How does a binder grip a surface that mixes greasy side chains with clusters of negative charge? This site on the bacterial protein IacB poses that problem: carboxylates need polar partners, while aromatic rings need cover from water. The binder is a nanobody, numbered sequentially like the target rather than by an antibody scheme.

Target: MAVDFVPPEVPKPYRAILLGAATNGWFEASDEERREKVLPRFRQMIDEWKGMGAKVLATLDDDLFMVGQPGAPDFTWYLIFEIPSLEALAAMIQCLRKTVDGVRLDRYIRIEARLGRPFFLLESH

Starting binder: QVQLVETGGGLVQPGGSLRLSCTASGFRYIPGFWTWYRQAPGKQRELVAVIYRRGNTFNYTDSVRGRFTISRDNTKNMVYLQMNSLKPEDTAVYYCNVKYPFSWGQGTQVTVSS

Structure prediction before any mutation:
């Protein structure tokens, strides 16, 4: 008799942090390709994410000052979202693999996602 | 705005060495990565090397691997390119850049000829 495993329901809303880095494709691209194709497609993808119900909570370019020892990997920008579902997060990440007007973002950037909840100590009530 | 200043270029014989330096002025910040590019006459800029903030993650174009070494000093907000075993095909203007390619410095000329 097989044992059925049902994943636990995660209470909504979900909070996700997306950790971003450039790939070799970014470094090898021309200024024109970056400015006229890659960055506009990135902005367009953010709009697509918002259309999936993602709400931007915070953004950070990690380039002003660092204290402590650097962690790995070498992420350089971070986006924090409220998202409506786990399926939405999966669909958001898949947008990197779509080719739109000859641009596929995962050639230029890579994203890792962490799914969690609001920090219990500071945002509970 | 950020202004990039490259130094250390010069004329050198094949097999020689040069060390390039670059700093960013205007804001005092620590870039997530530094890059070196080069541009030979009549050609487009090409990637040479990348170094990330940790200083131990490198990426080199194949033609310079094993001959060039990129490094950075975050306390001085500087990046370096140590170029060894130089060849005539390394002749170019060398440019540094940072996270976003919003501006370029004047570059520094490297000429390798006998």
């Amino acid at each position: 008799m097989a044992v059925d495993f049902v994943p636990p329901e995660v209470p909504k809303p979900y909070r996700a942090i997306l950790l971003g880095a450039a790939t070799n494709g970014w470094f090898e691209a021309s200024d024109e390709e970056r400015r006229e194709k890659v960055l506009p497609r990135f902005r367009q993808m953010i709009d697509e994410w918002k259309g999936m119900g993602a709400k931007v909570l915070a953004t950070l370019d990690d380039d002003l000052f660092m204290v402590g020892q650097p962690g790995a990997p070498d992420f350089t920008w971070y986006l924090i979202f409220e998202i409506p579902s786990l399926e939405a997060l999966a669909a958001m990440i898949q947008c990197l693999r779509k080719t739109v007007d000859g641009v596929r973002l995962d050639r230029y950037i890579r994203i890792e996602a962490r799914l969690g909840r609001p920090f219990f100590l500071l945002e509970s009530h | 705005q950020v202004q990039l200043v490259e130094t250390g270029g010069g004329l050198v014989q094949p097999g020689g060495s040069l060390r390039l330096s670059c700093t960013a002025s205007g804001f005092r910040y620590i870039p997530g990565f530094w890059t070196w590019y080069r541009q030979a006459p009549g050609k487009q800029r090409e990637l040479v090397a990348v170094i990330y903030r940790r200083g131990n993650t490198f990426n080199y174009t194949d033609s310079v691997r094993g001959r060039f070494t990129i490094s950075r000093d975050n306390t001085k907000n500087m990046v370096y390119l140590q170029m060894n075993s130089l060849k005539p095909e390394d002749t170019a203007v060398y440019y540094c850049n940072v996270k976003y390619p919003f501006s370029w410095g004047q570059g520094t000329q490297v000429t390798v000829s006998s």

All structures and effects here come from comparing computed models, not from measurement. Each variant is made from, and compared with, the best design so far, called the reference. Mutated positions always belong to the binder, and the residues they contact belong to IacB.

Q: Do Phe33 to Ala and Lys99 to Thr disrupt association with the target?

A: No, predicted association is about the same, and the reference stays. Ala33 still touches target Phe27. Position 99 trades its salt bridge to Asp61 for a backbone hydrogen bond to Trp26, so that bridge appears dispensable here.

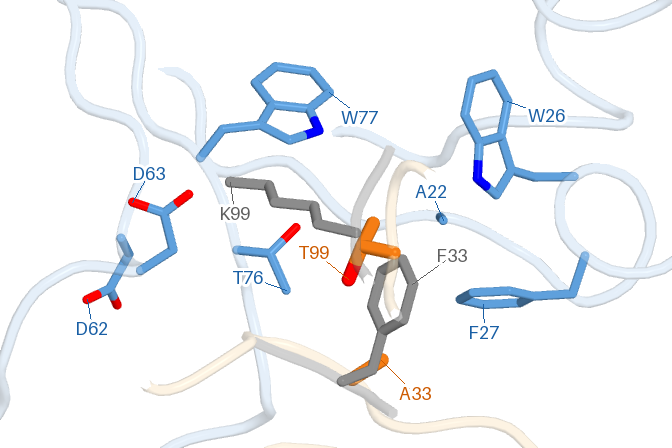
Lys99 to Thr and Phe33 to Ala near target Trp26, Phe27 and Thr76, with old side chains gray, new ones orange and target residues blue. Each close-up shows one of several predicted models, with close polar atoms joined by dashes; the text follows the consensus of the predictions, so the two can differ.

Q: How does binding shift, if at all, with Phe33 to Pro, Thr35 to Tyr and Tyr52 to Phe?

A: Predicted binding falls sharply. All three original residues lie against target Phe27, and Tyr52 also hydrogen-bonds to Ala22's backbone. The variant cannot be placed reliably, so its contacts offer no explanation.

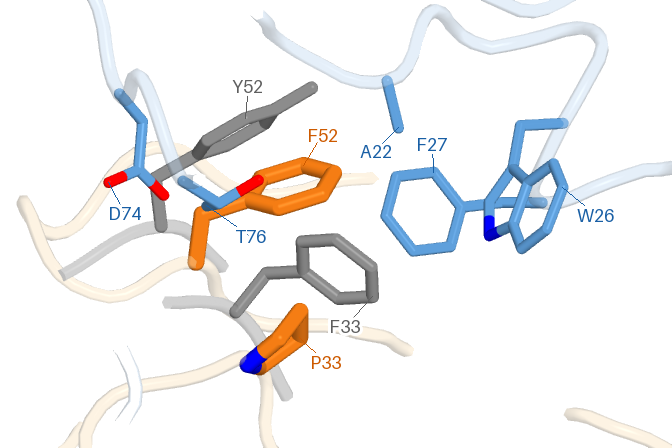
Tyr52 to Phe and Phe33 to Pro near target Ala22, Phe27 and Asp74.

Q: Do Phe33 to Met, Thr35 to Glu and Pro101 to His leave affinity intact?

A: No, predicted affinity drops steeply. Pro101 originally meets target Arg34 and Arg35, but the variant's placement is uncertain. As in the previous variant, Thr35 is replaced, hinting that larger residues fit poorly beside target Phe27.

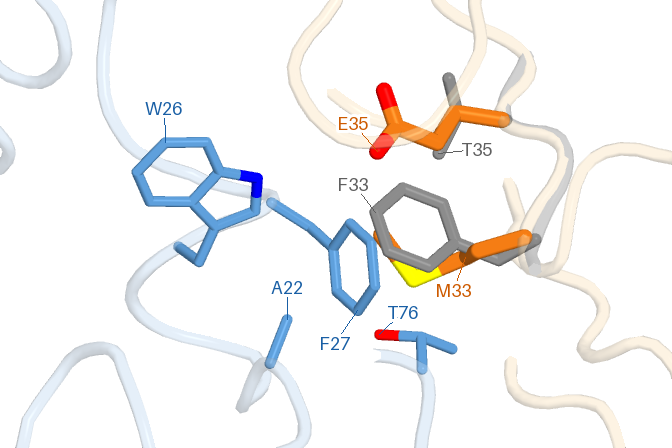
Phe33 to Met and Thr35 to Glu, laid onto the earlier pose, near target Trp26 and Phe27.

Q: Is weaker binding predicted with Tyr52 to Arg, Gly55 to Ser and Tyr100 to Trp?

A: No, better binding is predicted, and this becomes the reference. In CDR3, Trp100 gives up tyrosine's hydrogen bond to Asp61, bonds to Asp31, and spreads its larger ring across Trp26, Arg34, Arg35 and Leu39. In CDR2, Arg52 keeps the Ala22 bond and brings positive charge beside Asp74, which Ser55 grazes. The broader packing plausibly helps, though no mutation is isolated.

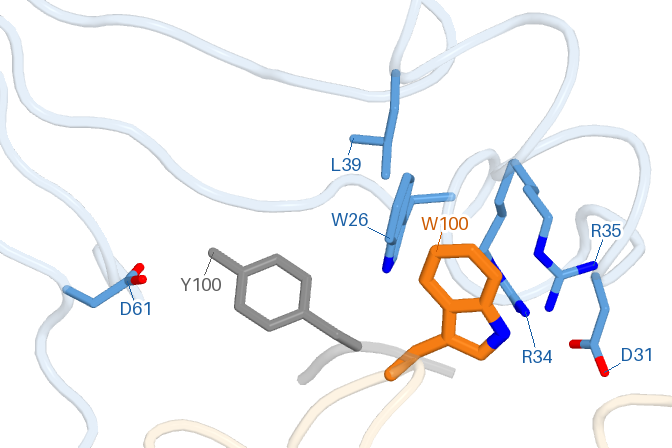
Tyr100 to Trp among target Trp26, Asp31, Arg34, Arg35, Leu39 and Asp61.

Q: Do binder Phe27 to Thr and Arg54 to Lys disrupt association?

A: No, modelled association is essentially unaffected, so neither is kept. Thr27 loosens the contact with target Phe65, while Lys54 replaces arginine's glancing contacts with packing on Ala72 and a backbone hydrogen bond to Asp74. The effects may be small or may cancel.

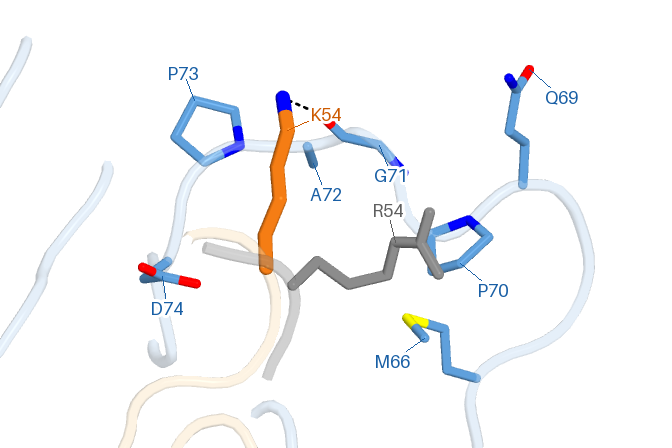
Arg54 to Lys near target Pro70, Ala72 and Asp74.

Q: Which way does binding shift with Tyr29 to Phe, Phe33 to Asp and Arg52 to Trp?

A: The predicted shift is downward. Positions 29 and 52 lose hydrogen bonds to the backbones of Asp63 and Ala22, and Asp33 keeps target Phe27 but loses Thr76. Lys99 also loses its Asp61 bridge, and Trp100 its Asp31 bond. New nonpolar contacts apparently cannot compensate.

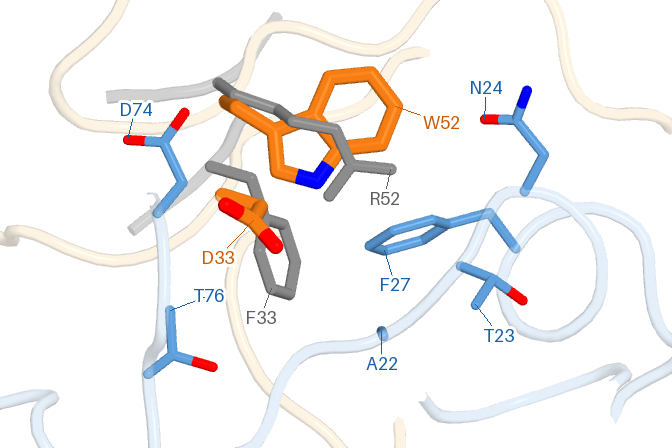
Arg52 to Trp and Phe33 to Asp near target Ala22, Phe27, Asp74 and Thr76.

Q: Is affinity intact after Phe33 to Asp and Arg54 to Lys?

A: Predicted affinity actually increases, and both are carried forward. Lys54 settles against Pro70, binder Arg45 gains a salt bridge to Asp31, and Arg52 now touches target Phe27. Asp33 keeps contact with that ring but sits near Asp74's like charge, so these indirect gains may matter more than its own chemistry.

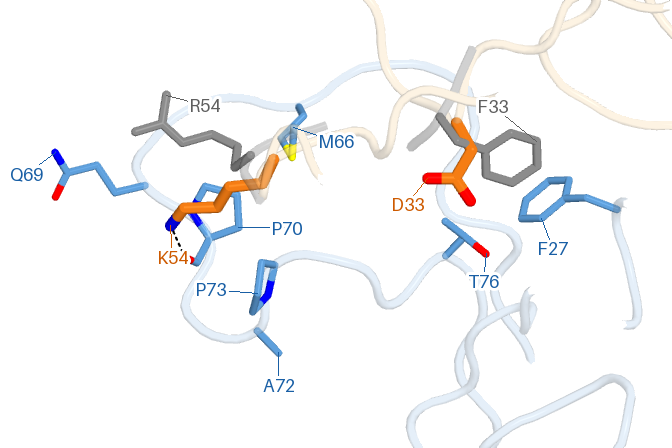
Arg54 to Lys and Phe33 to Asp near target Phe27, Pro70 and Thr76.

Q: Is Arg52 to Met with Arg53 to Lys expected to bind less well than the reference?

A: Yes, much weaker binding is predicted. Lys53 preserves the Asp62 salt bridge but loses Phe75 and Thr76. Met52 cannot reproduce arginine's hydrogen bonds to Ala22 and Asn24, a likely cost, and Trp100 loses Asp31.

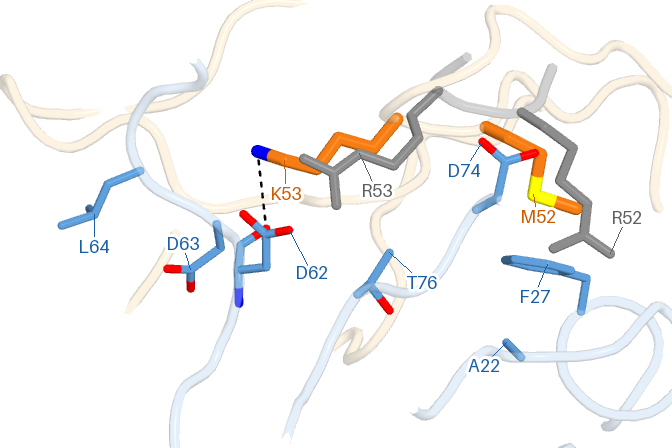
Arg53 to Lys and Arg52 to Met near target Ala22, Asp62 and Asp74.

Q: Is association disrupted by binder Phe27 to Tyr, Asp33 to Leu and Arg52 to Tyr?

A: Yes, severely, in the prediction. No dependable arrangement emerges to replace the old contacts with target Leu64, Phe27, Ala22 and Asn24. Tyr52 is accommodated in the starting design, so the combination may be responsible.

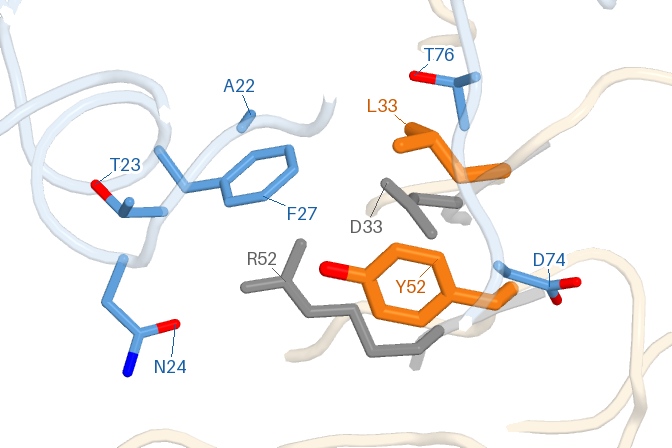
Arg52 to Tyr and Asp33 to Leu near target Ala22, Asn24 and Phe27.

Q: How does binding respond to Arg52 to Leu and Ser55 to Asp?

A: Computed binding shifts far downward. Leu52 forfeits both hydrogen bonds and only brushes target Phe27. Asp55 loses serine's bond to Asp74, whose charge probably repels it.

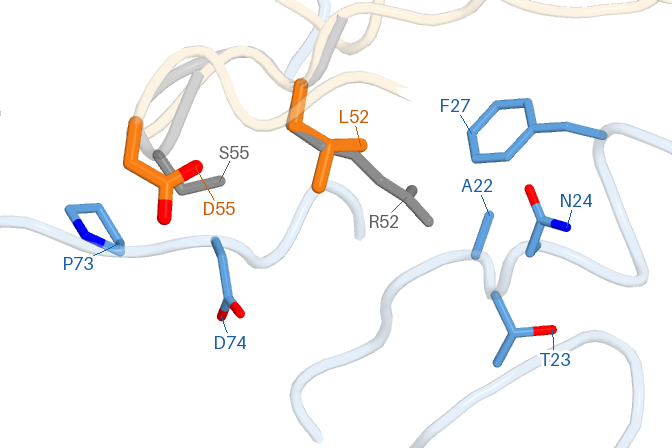
Arg52 to Leu and Ser55 to Asp near target Ala22, Asn24 and Asp74.

Q: Does Asn59 to His leave affinity intact?

A: Predicted affinity rises, making this the reference. His59 retains packing on Asn24 and adds hydrogen bonds to Asn24 and Glu28. This mutation stands alone and earns the credit, probably because its ring offers two nitrogens to neighbouring polar groups.

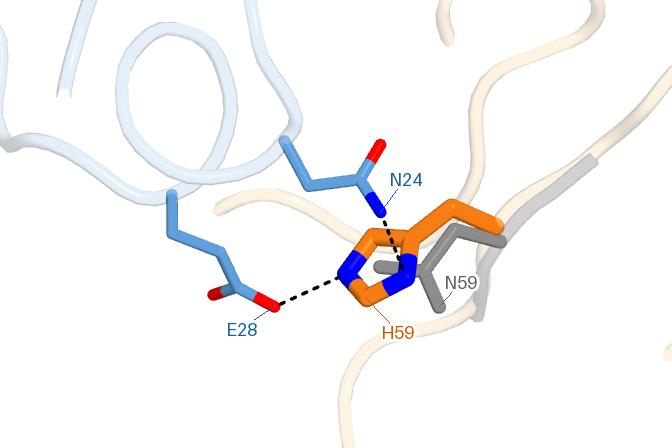
Asn59 to His beside target Asn24 and Glu28.

Q: Is weaker binding predicted for Pro31 to Asn and Lys99 to Leu?

A: Yes, predicted binding is weaker. In CDR1, Pro31 rests on Asp63, Leu64 and Phe65, whereas Asn31 keeps only Asp63. Uncharged Leu99 loses the salt bridges to Asp61 and Asp63, and Trp100 releases Asp31.

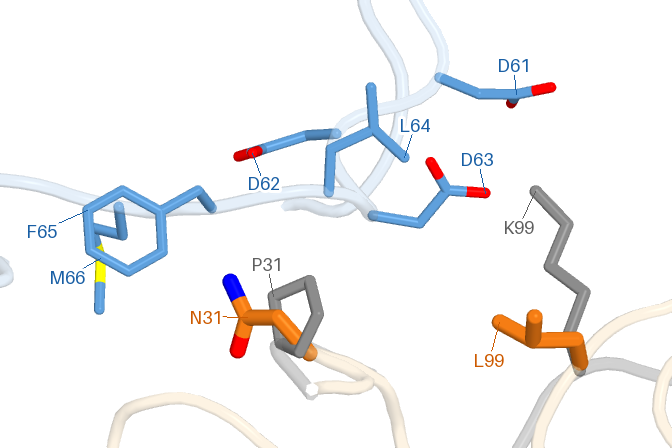
Pro31 to Asn and Lys99 to Leu near target Asp61, Asp63, Leu64 and Phe65.

Q: Do Tyr29 to Lys, Pro31 to Asn and Gly32 to Asn disrupt association?

A: Yes, predicted association weakens. The packing of Tyr29 on Met66 and of Pro31 on Leu64 and Phe65 gives way to faint contacts, and Asn32 merely skims Asp63. Polar replacements seem to cover this greasy patch poorly.

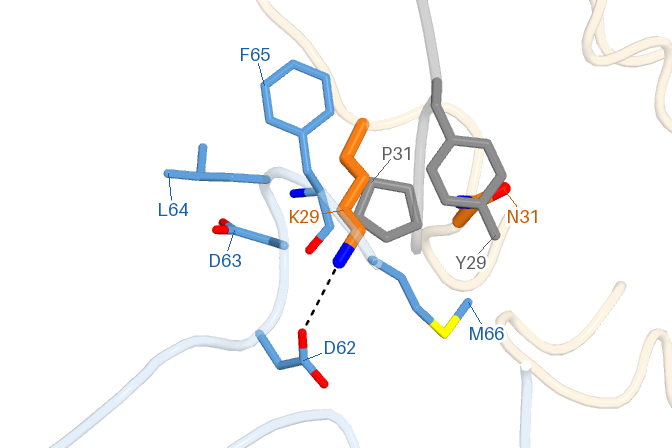
Pro31 to Asn and Tyr29 to Lys near target Leu64, Phe65 and Met66.

Q: How does binding shift with Pro31 to Asn, Gly32 to Asn and Lys99 to Leu?

A: It shifts downward in the model. Asn31 gains hydrogen bonds to Asp62, Asn32 grazes Asp63, and Leu99 finds target Trp26, Phe27 and Thr76. These gains apparently do not repay the loss of both Lys99 bridges and of Trp100's hold on Asp31 and Arg34.

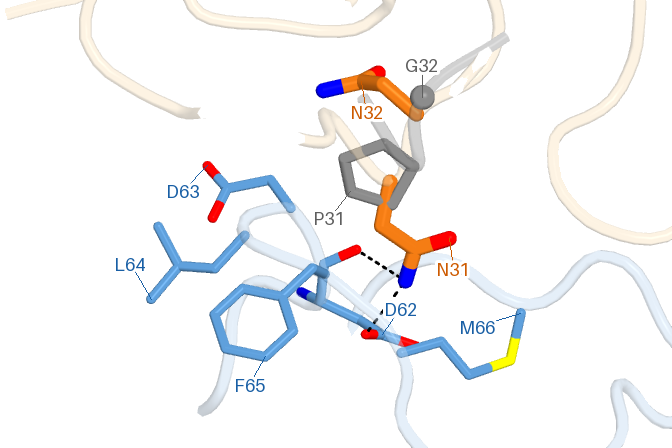
Pro31 to Asn and Gly32 to Asn near target Asp62, Asp63 and Phe65.

Q: Does affinity stay intact with Tyr29 to Lys, Pro31 to Asn and Lys99 to Leu?

A: No, computed affinity drops. Lys29 moves from Met66 to Phe65, and Asn31 bonds to Asp62 and Asp63 but leaves Leu64. Leu99 again trades salt bridges for packing, while hydrogen bonds from His59 to Asn24 and Trp100 to Asp31 disappear.

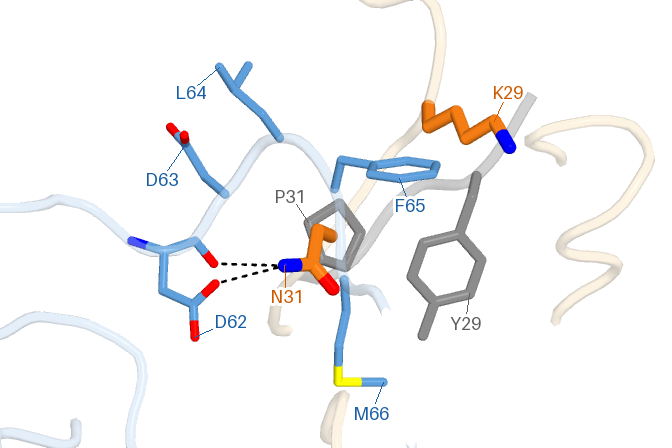
Pro31 to Asn and Tyr29 to Lys near target Asp62, Asp63 and Phe65.

Q: Is Pro31 to Asn with Pro101 to Arg expected to bind less well?

A: Yes, weaker binding is predicted. Neither residue at 101 makes lasting contact, which points toward Asn31. It bonds to Asp62 but loses Asp63 and Leu64; proline's rigid, nonpolar ring may both shape the loop and cover the patch.

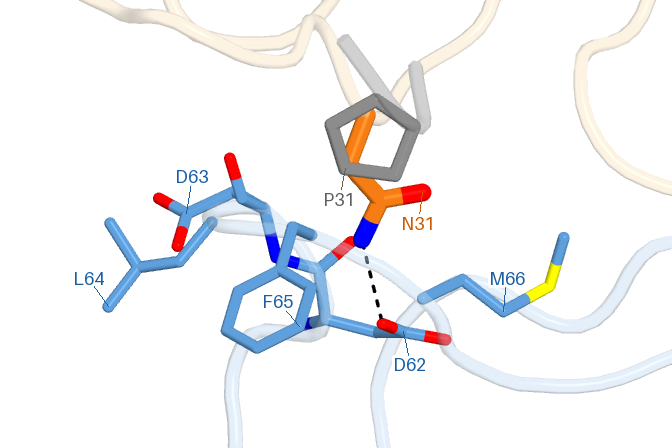
Pro31 to Asn near target Asp62, Asp63, Leu64 and Phe65.

Q: Do Tyr29 to His and Ser55 to Val disrupt association?

A: Yes, modelled association suffers. His29 touches Met66 more lightly than tyrosine does. Val55 lacks serine's hydroxyl and loses the hydrogen bonds to Asp74, as does neighbouring Lys54. Either change could be responsible.

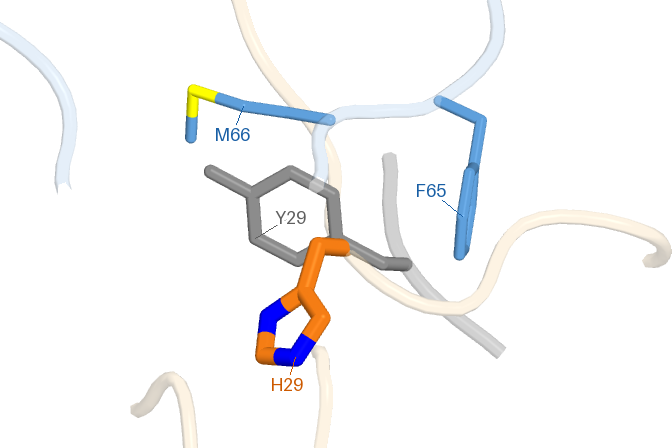
Tyr29 to His beside target Phe65 and Met66.

The best design carries Phe33 to Asp, Tyr52 to Arg, Arg54 to Lys, Gly55 to Ser, Asn59 to His and Tyr100 to Trp. It is predicted to bind far better than the start, with moderate confidence in the interface.

Final binder: QVQLVETGGGLVQPGGSLRLSCTASGFRYIPGDWTWYRQAPGKQRELVAVIRRKSNTFHYTDSVRGRFTISRDNTKNMVYLQMNSLKPEDTAVYYCNVKWPFSWGQGTQVTVSS

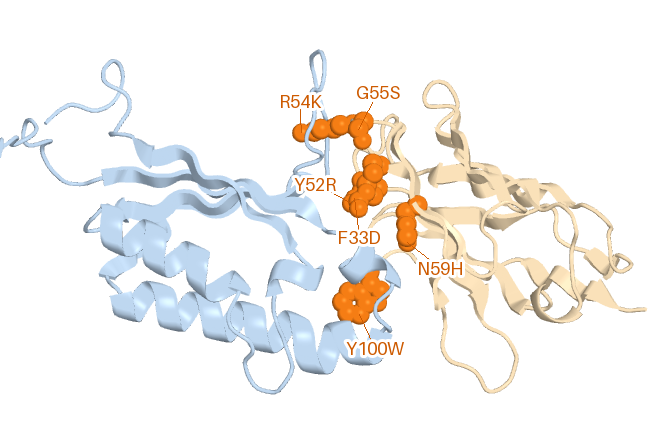
The final complex, with the target pale blue, the binder pale orange and changed side chains as orange spheres.

The predictions favor hydrogen-bond donors and positive charge facing IacB's polar groups: binder Arg52 at Ala22 and Asn24, Ser55 at Asp74, His59 at Asn24 and Glu28, and Arg45, Arg53 and Lys99 opposite its aspartates. They also favor nonpolar cover, with binder Thr35, Leu47 and Val50 around target Phe27, Tyr29 and Pro31 on Leu64 to Met66, and a large Trp100 spanning Trp26 to Leu39 while bonding to Asp31. Binder positions 33 and 54 appear more tolerant.

They disfavor replacing binder Arg52 with a hydrophobic residue, enlarging Thr35, putting Asn at 31, or removing Ser55's hydroxyl. Only His59 is tested alone, so the other preferences are inferred from combinations.